Designing a minibinder against a VCBS repeat-containing protein

Let us begin with a tyrosine. It sat on a loop of our target, a VCBS repeat-containing protein from Flavobacteriaceae, offering both an aromatic ring to lean against and a hydroxyl for hydrogen bonding. Facing it was a helical minibinder of 74 residues. All the structures and binding outcomes here were computational estimates, and none was measured.

The target sequence: MSCKQKTSESELKTNEPKEIVSEENIIVCKEQSQNGIEFKTCLKEYDFFQLKSLDGKELYRNDNNPYEFVFTDFNEDGFLDIELHFITNVPDVNEILIFNSESNTFLEIENFSNFPSSVKIKNTNYYYSYHRSGCADSNWDSDLYFLESTKAVRIGNISGIGCEGEYETGIFISKVIGDNKELVKKVKREPEYYADKWDFIKNYWTKNYKLYE

The starting binder: EERDYLEILNNLPKTQQNKVLRYVHEKLKEEGIDVNDEKGLDKLIKEVLEKNLKIRGYDKTPVITDEFIESLKK

Backbone model:
């Protein structure tokens, strides 16, 4: 039924700008090298990220509107990985392309957007995440996980429940095996925990991650 | 009663969610506020959706167009 209508003015991304309003979201490509391998990173802010070989072959593309990328050694293996940054209503939602030095390729961690605000526990192979999960930010979750190649394997969860309802308020700490959560510890919600939840999360996982192995 | 603006945002088509979030991100940057600040995100998301609902009617779902976003920049 609906006809395809082309009545809008075209926004020309390749044309030279006029004085009124210029196109700001250009594609920026840069040549990069690591481990004897050359490649290009291309970003169009808030549109796409593309990884290409120097001869133009597309190696990876993300169309979910990344606004930035950085190189970081995420898993501390001595090689730089690519971290894509996105805007969502949840802070610090990212994707990670892990550099595999044996194949000289970048491989995306599966469903890494499920682990916002990830922090590596120093000198370990464990990480924890944080995200708000409802009730005007009074509910939140933190997951403990490790990386198995390109798969994040969740093994622990801390869940903060801050609003009275069908569920009791408190902090609930669970061991995770697959999709199953088994409650290990419950801490009463005290007013001060809300101001200090990030310190609680950091301290708990740093001290106790081995219990979840 | 009180609106859950994050839920309202999450129920919009993804292209409209991105229009709101990009505007909010750029506004936070303009104000020198961390783009990952939860309170800043919440405040601005509420403001954008509230303005849209004020125009469309509070009994309706927001519709976020490029024209609406541009109107916020004035």
């Amino acid at each position: 039924m609906s006809c395809k209508q082309k009545t809008s003015e075209s926004e020309l991304k390749t044309n030279e700008p006029k004085e009124i309003v210029s196109e700001e979201n250009i594609i920026v490509c840069k040549e990069q090298s690591q481990n004897g391998i050359e490649f290009k990173t291309c970003l169009k802010e808030y549109d796409f990220f593309q990884l290409k070989s120097l001869d133009g072959k597309e190696l990876y593309r993300n169309d979910n509107n990344p606004y930035e990328f950085v190189f970081t050694d995420f898993n501390e293996d001595g090689f730089l990985d690519i971290e894509l940054h996105f805007i969502t209503n949840v802070p610090d939602v990212n994707e990670i392309l892990i550099f595999n030095s044996e194949s000289n390729t970048f491989l995306e961690i599966e469903n890494f957007s499920n682990f916002p605000s990830s922090v590596k526990i120093k000198n370990t192979n464990y990480y924890y995440s944080y995200h708000r999960s409802g009730c005007a930010d009074s509910n939140w979750d933190s997951d403990l996980y490790f990386l198995e190649s390109t798969k994040a394997v969740r093994i622990g969860n801390i869940s903060g429940i801050g609003c009275e309802g069908e569920y009791e308020t408190g902090i609930f700490i669970s061991k995770v095996i697959g999709d199953n959560k088994e409650l290990v510890k419950k801490v009463k919600r005290e007013p001060e925990y809300y101001a200090d939840k990030w310190d609680f999360i950091k301290n708990y996982w740093t001290k106790n991650y081995k219990l979840y192995e | 009663e009180e609106r859950d603006y994050l839920e309202i945002l999450n129920n919009l088509p993804k292209t409209q969610q991105n229009k709101v979030l990009r505007y909010v991100h750029e506004k936070l940057k303009e104000e020198g506020i961390d783009v990952n600040d939860e309170k800043g995100l919440d405040k601005l998301i509420k403001e954008v959706l509230e303005k849209n609902l004020k125009i469309r009617g509070y009994d309706k779902t927001p519709v976020i167009t490029d024209e609406f976003i541009e109107s916020l920049k004035k």

That tyrosine was the target's Tyr46, and the binder's second helix met it with Arg22 and His25. Along the same helix, Leu21 rested on target Ile87 and Thr88, and Asn18 hydrogen-bonded to target Asn65. The first helix reached target Asn89, while a loop and the third helix covered target Pro91, Asp92, Tyr130 and Arg132. Every replacement was made in the binder, always on the current lead, meaning the best design up to that point.

1. The first design changed Ile8 to Tyr and His25 to Arg, and the pair was predicted to be tolerated. Position 8, in the first helix, had no lasting contact either way. Arg25 kept the histidine's contacts with target Tyr46, Tyr67 and Ile87 and added a salt bridge to target Glu45 as the binder shifted. The new charge pair brought no net gain, so the starting design remained the current lead.

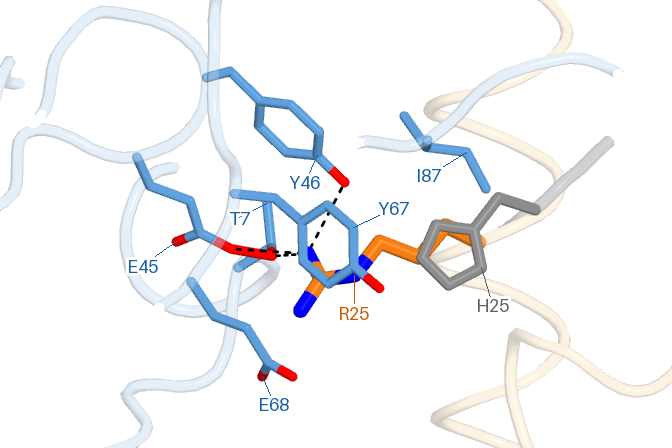
His25 to Arg is shown near target Glu45, Tyr46, Tyr67 and Ile87, with the old side chain gray, the new one orange and target residues blue. Throughout, dashed lines are the polar contacts of just the one model drawn; the text goes by what most predictions agree on, which may be fewer bonds.

2. Next came Asn18 to Glu and Asn36 to Leu. Predicted affinity fell sharply. Asn18 had hydrogen-bonded to target Asn65, and Asn36, in a loop, to the backbone of target Asp92. The variant could not be placed reliably, so we can only suspect that one or both amides were missed.

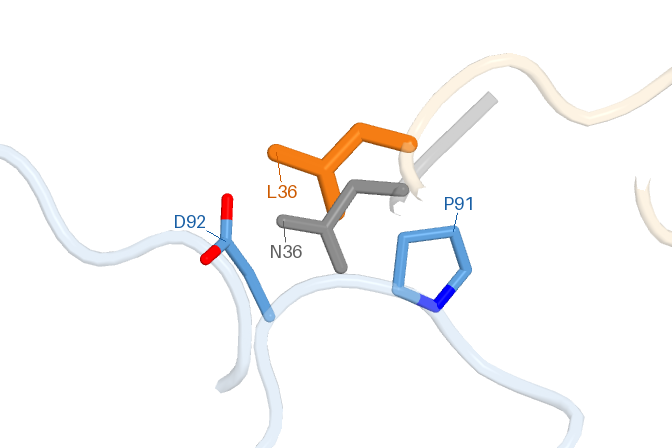
Asn36 to Leu is shown beside target Pro91 and Asp92, with the variant laid onto the earlier pose.

3. With Leu6 to Ile and Lys14 to Leu, predicted affinity held about level. In the first helix, Leu6 had only grazed target Asn89, Arg132 and Asp137, whereas Ile6 settled against Asn89. Position 14 formed no stable contact in either form. Neither replacement was kept.

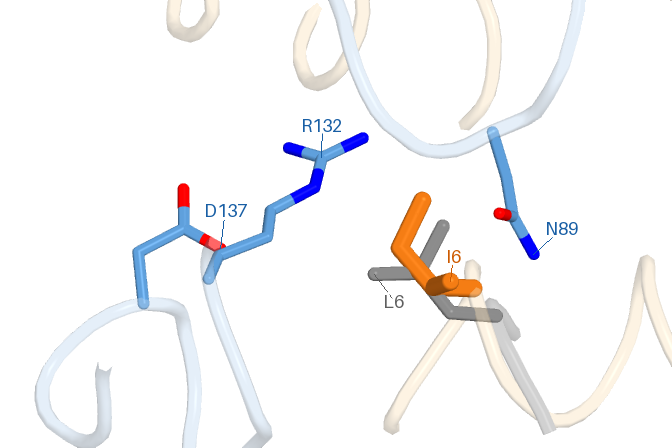
Leu6 to Ile is shown with target Asn89, Arg132 and Asp137.

4. Changing Lys29 to Tyr, in the second helix, was computed to be unfavorable. The lysine had merely brushed target Tyr46, and the variant gave no trustworthy arrangement of the complex. So faint a contact did not explain the loss.

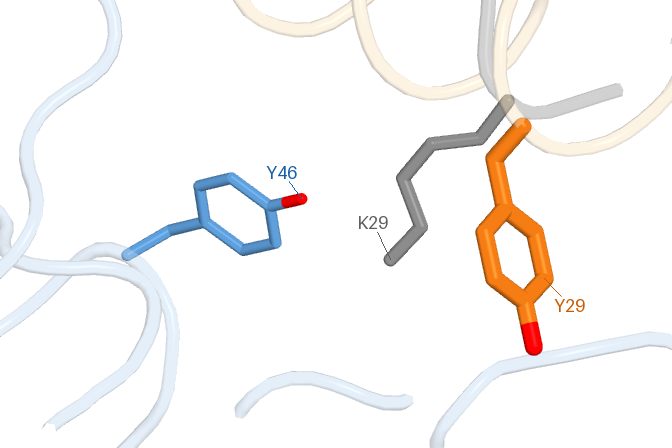
Lys29 to Tyr is shown beside target Tyr46.

5. On the same helix, Arg22 to Glu was predicted to be damaging. Arginine had lain against target Tyr46, while the glutamate variant's position was uncertain. Perhaps a shorter, negatively charged side chain was a poorer partner for that aromatic ring.

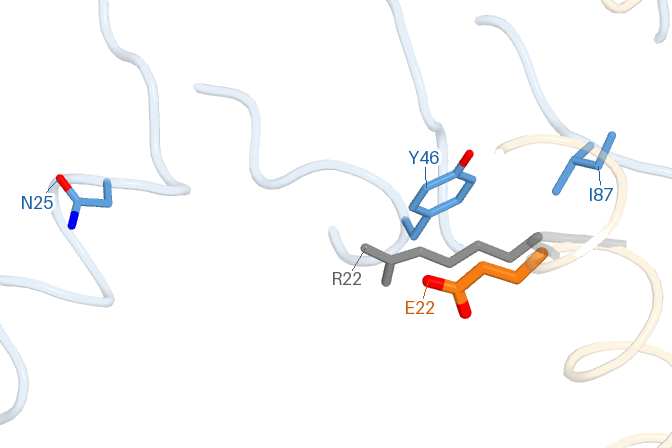
Arg22 to Glu is shown with target Asn25, Tyr46 and Ile87.

6. Now consider Arg22 to Phe with Lys54 to Glu. Predicted affinity rose, and this design became the current lead. Where arginine had touched only target Tyr46, phenylalanine also reached target Asn65 and Ile87. The binder shifted, bringing its Leu6 against target Arg132 and its Glu26 into a hydrogen bond with target Tyr46, though near the like-charged target Glu45. Position 54, in the third helix, had no lasting contact. A ring fitting a largely nonpolar patch was the likelier explanation, but the two replacements were not separated.

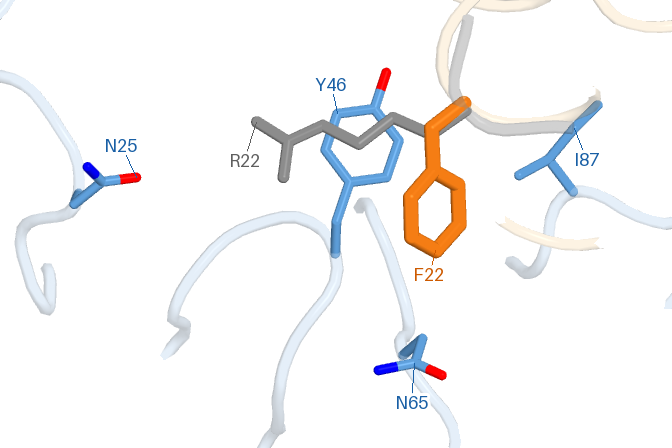
Arg22 to Phe is shown among target Asn25, Tyr46, Asn65 and Ile87.

7. Asp4 to Phe, in a loop near the binder's amino terminus, was computed to be strongly unfavorable. Neither side chain held a steady contact with the target. Binder Leu6 did leave target Arg132, but the contacts offered no clear reason for so large a drop.

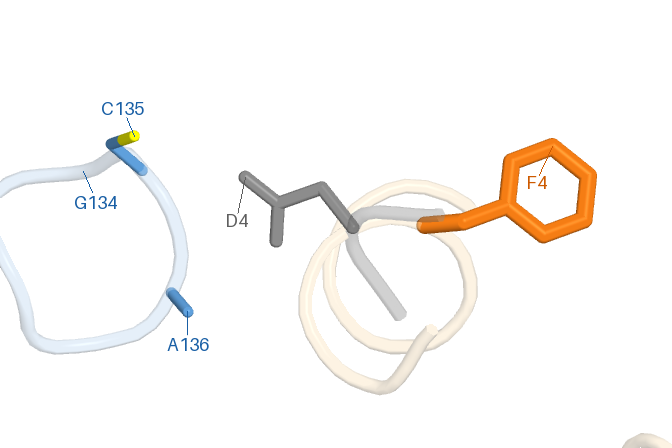
Asp4 to Phe is shown with target Gly134, Cys135 and Ala136.

8. In the third helix, Leu41 to Arg was predicted to be advantageous. Leucine had rested on target Asn89 and Pro91. Arginine stayed against the proline and added a hydrogen bond to the backbone of target Thr88. Its long stem and polar tip apparently supplied both packing and bonding, enough to outweigh the nearby positive charge of target Arg132. This design became the current lead.

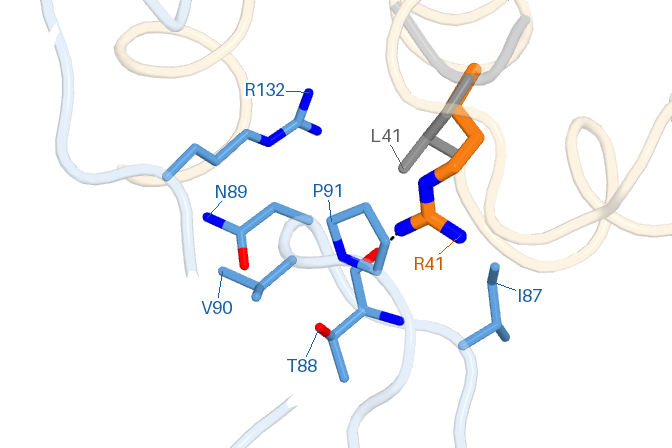
Leu41 to Arg is shown with target Thr88, Asn89, Pro91 and Arg132.

9. The following design combined Asp4 to Leu with Asp42 to Glu, and predicted affinity fell steeply. Position 4 still had no stable contact, and Glu42, in the third helix, preserved the salt bridge to target Arg132. However, the binder moved, its Glu38 lost a hydrogen bond to target Tyr130, and its Leu6 left target Arg132. The longer acid may have displaced it, although Asp4 had again been traded for a hydrophobic residue.

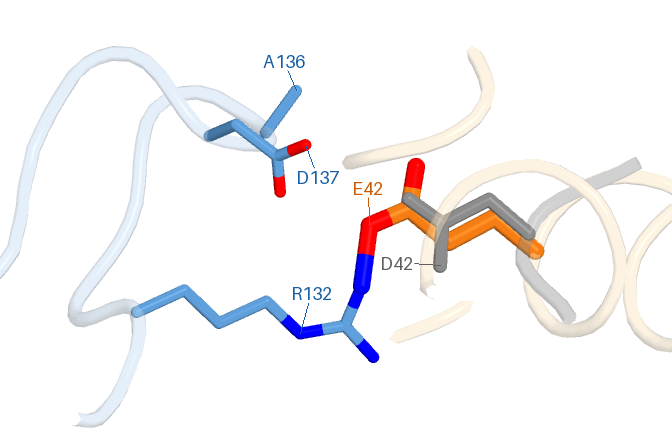
Asp42 to Glu is shown near target Arg132, Ala136 and Asp137.

10. Phe22 to Tyr and Glu38 to Gln were together predicted to be severely damaging. Phe22 had nestled among target Tyr46, Asn65 and Ile87. Glu38, in the third helix, had a hydrogen bond to target Tyr130 and a salt bridge to target Lys197. No dependable complex emerged, so the added hydroxyl, the missing charge or both could have been responsible.

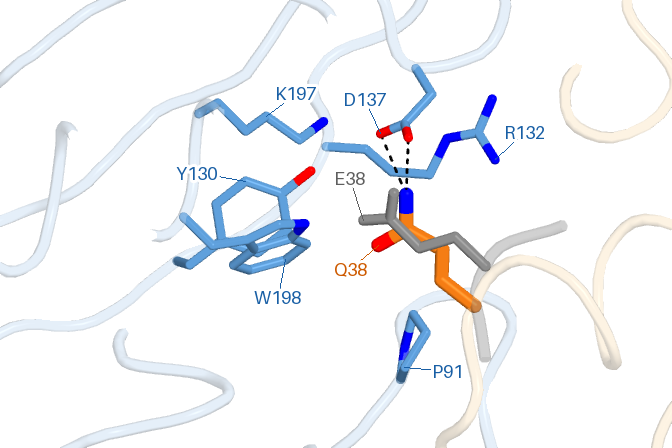
Glu38 to Gln is shown with target Pro91, Tyr130, Asp137 and Lys197.

11. What about Asn36 to Tyr with Glu38 to Tyr? The pair was computed to be highly unfavorable. The original residues had hydrogen-bonded to the target's Asp92 backbone and to its Tyr130, respectively. Bulky rings may have fitted those polar sites poorly, but the variant's placement was too uncertain to tell.

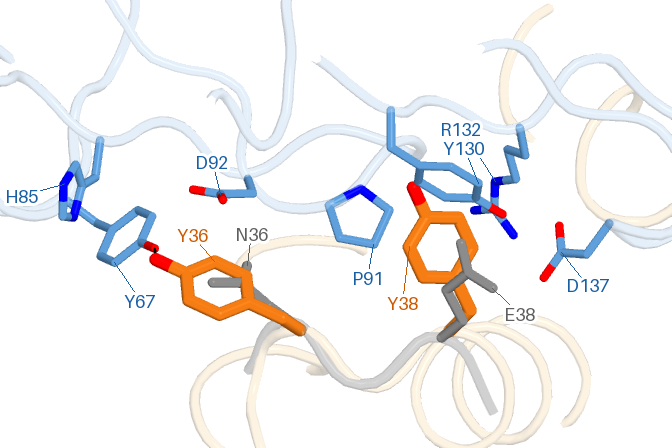
Asn36 to Tyr and Glu38 to Tyr are shown near target Pro91, Asp92, Tyr130 and Arg132.

12. After Glu26 to Leu and Arg41 to Trp, predicted affinity fell a long way. Leu26 gave up the glutamate's hydrogen bond and packing with target Tyr46. Trp41 still touched target Pro91 but made no bond to the target's Thr88 backbone, and binder Asn18 lost its bond to target Asn65. Relief from neighboring like charges seemingly could not repay those losses.

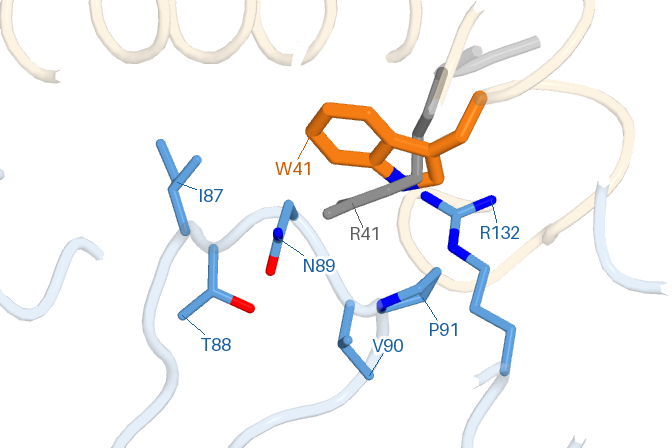
Arg41 to Trp is shown with target Thr88, Pro91 and Arg132.

13. Phe22 to Arg and Arg41 to Leu restored two starting residues, a step predicted to be very damaging. Arg22 touched only target Tyr46, Leu41 touched only target Pro91, and binder Glu26 lost its hydrogen bond to that tyrosine. Binder Glu54 was still present, so it could not sustain the earlier gains alone.

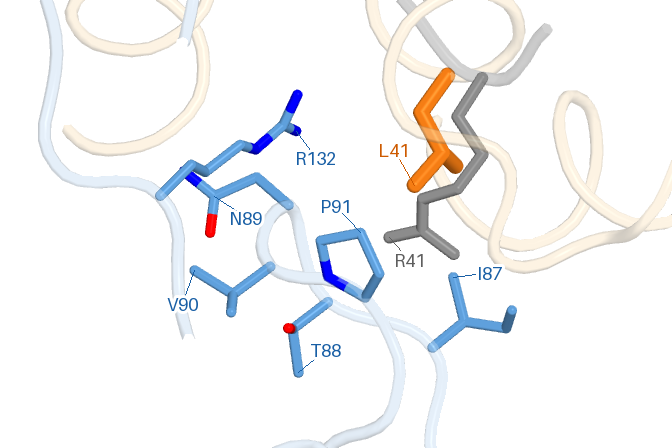
Arg41 to Leu is shown beside target Thr88, Asn89 and Pro91.

14. Pairing Asn10 to Asp with Phe22 to Arg was computed to be markedly unfavorable. Asp10, in the first helix, kept the hydrogen bond to target Asn89. Arg22 stayed on target Tyr46 and gained a salt bridge to target Glu24, but no longer reached target Asn65 or Ile87. Binder His25 and Glu26 also loosened their hold on the tyrosine. That patch probably mattered more than the new bridge, though Asp10 may have shared the blame.

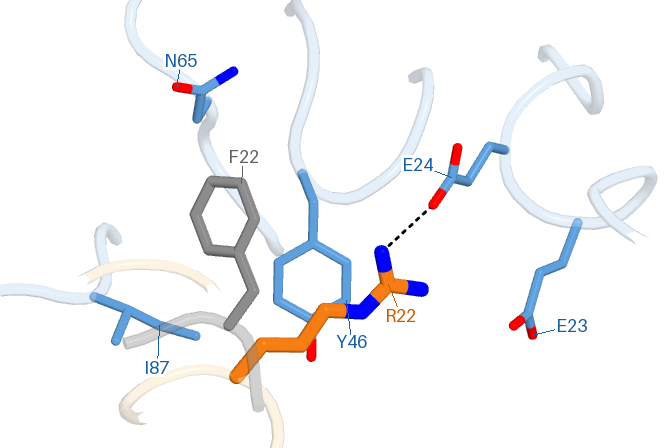
Phe22 to Arg is shown with target Glu24, Tyr46, Asn65 and Ile87.

15. Then came Leu6 to Gln and Val24 to Ile, a combination computed to be favorable. Leu6 had simply leaned on target Arg132. Gln6 hydrogen-bonded to that arginine and to target Asn89, with a backbone bond to Asn89 as well. Position 24, in the second helix, had no lasting target contact before or after. An amide plausibly suited this polar spot, although Ile24 could have helped within the binder. Both were carried into the current lead.

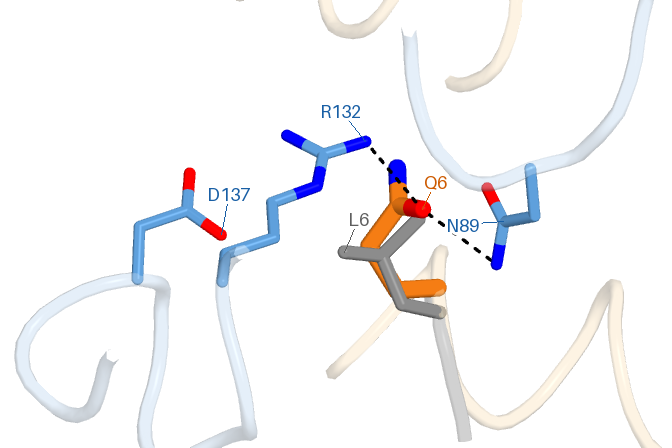
Leu6 to Gln is shown with target Asn89, Arg132 and Asp137.

16. With Asn18 to Gln and Arg41 to Val, predicted affinity fell heavily. The old side chains had hydrogen-bonded to target Asn65 and the backbone of target Thr88. Valine's side chain had no donor to offer, and glutamine may have been too long, but without a reliable model of the complex these remained inferences.

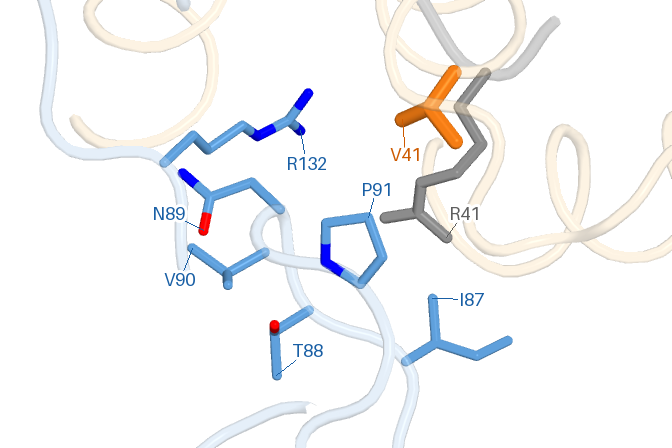
Arg41 to Val is shown near target Thr88, Pro91 and Arg132.

17. His25 to Met with Asp42 to Trp was predicted to be strongly damaging. Methionine retained the packing against target Tyr46, Tyr67 and Ile87 but lost the hydrogen bond to Tyr46. Tryptophan only skimmed target Arg132, where aspartate had formed a salt bridge. Either polar loss could have contributed, and the current lead stood.

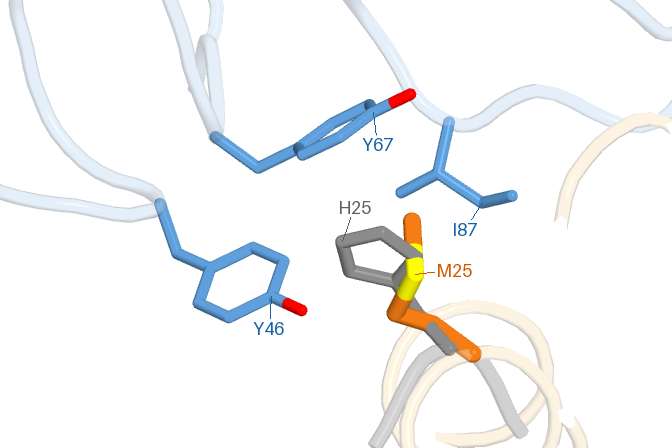
His25 to Met is shown among target Tyr46, Tyr67 and Ile87.

The best design overall was therefore design 15, with a predicted affinity far above that of the start. It carried Leu6 to Gln, Arg22 to Phe, Val24 to Ile, Leu41 to Arg and Lys54 to Glu.

Its sequence: EERDYQEILNNLPKTQQNKVLFYIHEKLKEEGIDVNDEKGRDKLIKEVLEKNLEIRGYDKTPVITDEFIESLKK

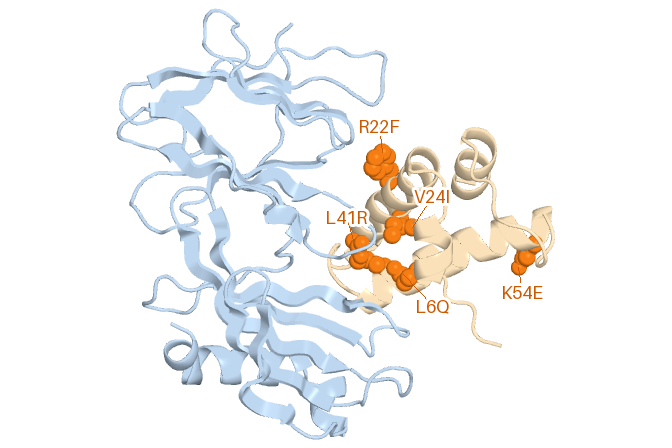
The whole final complex is shown with the target pale blue, the binder pale orange and the side chains that differ from the start as orange spheres.

So what did this target want? Around its Tyr46 and Ile87, the predictions favored a helix that combined packing with hydrogen bonds: binder Leu21 and Phe22 for nonpolar surface, and His25 and Glu26 as partners for the tyrosine. Along target Thr88 to Pro91, they favored amides at binder positions 6 and 10 for target Asn89, and an arginine at 41 that reached the target backbone, the only gain traced to a single replacement. The best design also kept binder Asn18 and Asn36 for target Asn65 and Asp92, and binder Glu38 and Asp42 for target Tyr130 and Arg132.

The predictions argued against a charged residue at binder position 22, tyrosine at 29, and a hydrophobic residue in place of Asp4, even though that aspartate had no steady contact. They also disfavored trading the interface's hydrogen-bonding side chains for greasy or bulky ones, although most of that evidence came from paired replacements. Neither design that added a salt bridge through a new arginine came out ahead. What the predictions favored was broader packing around the tyrosine and more hydrogen bonds to the neighboring loop.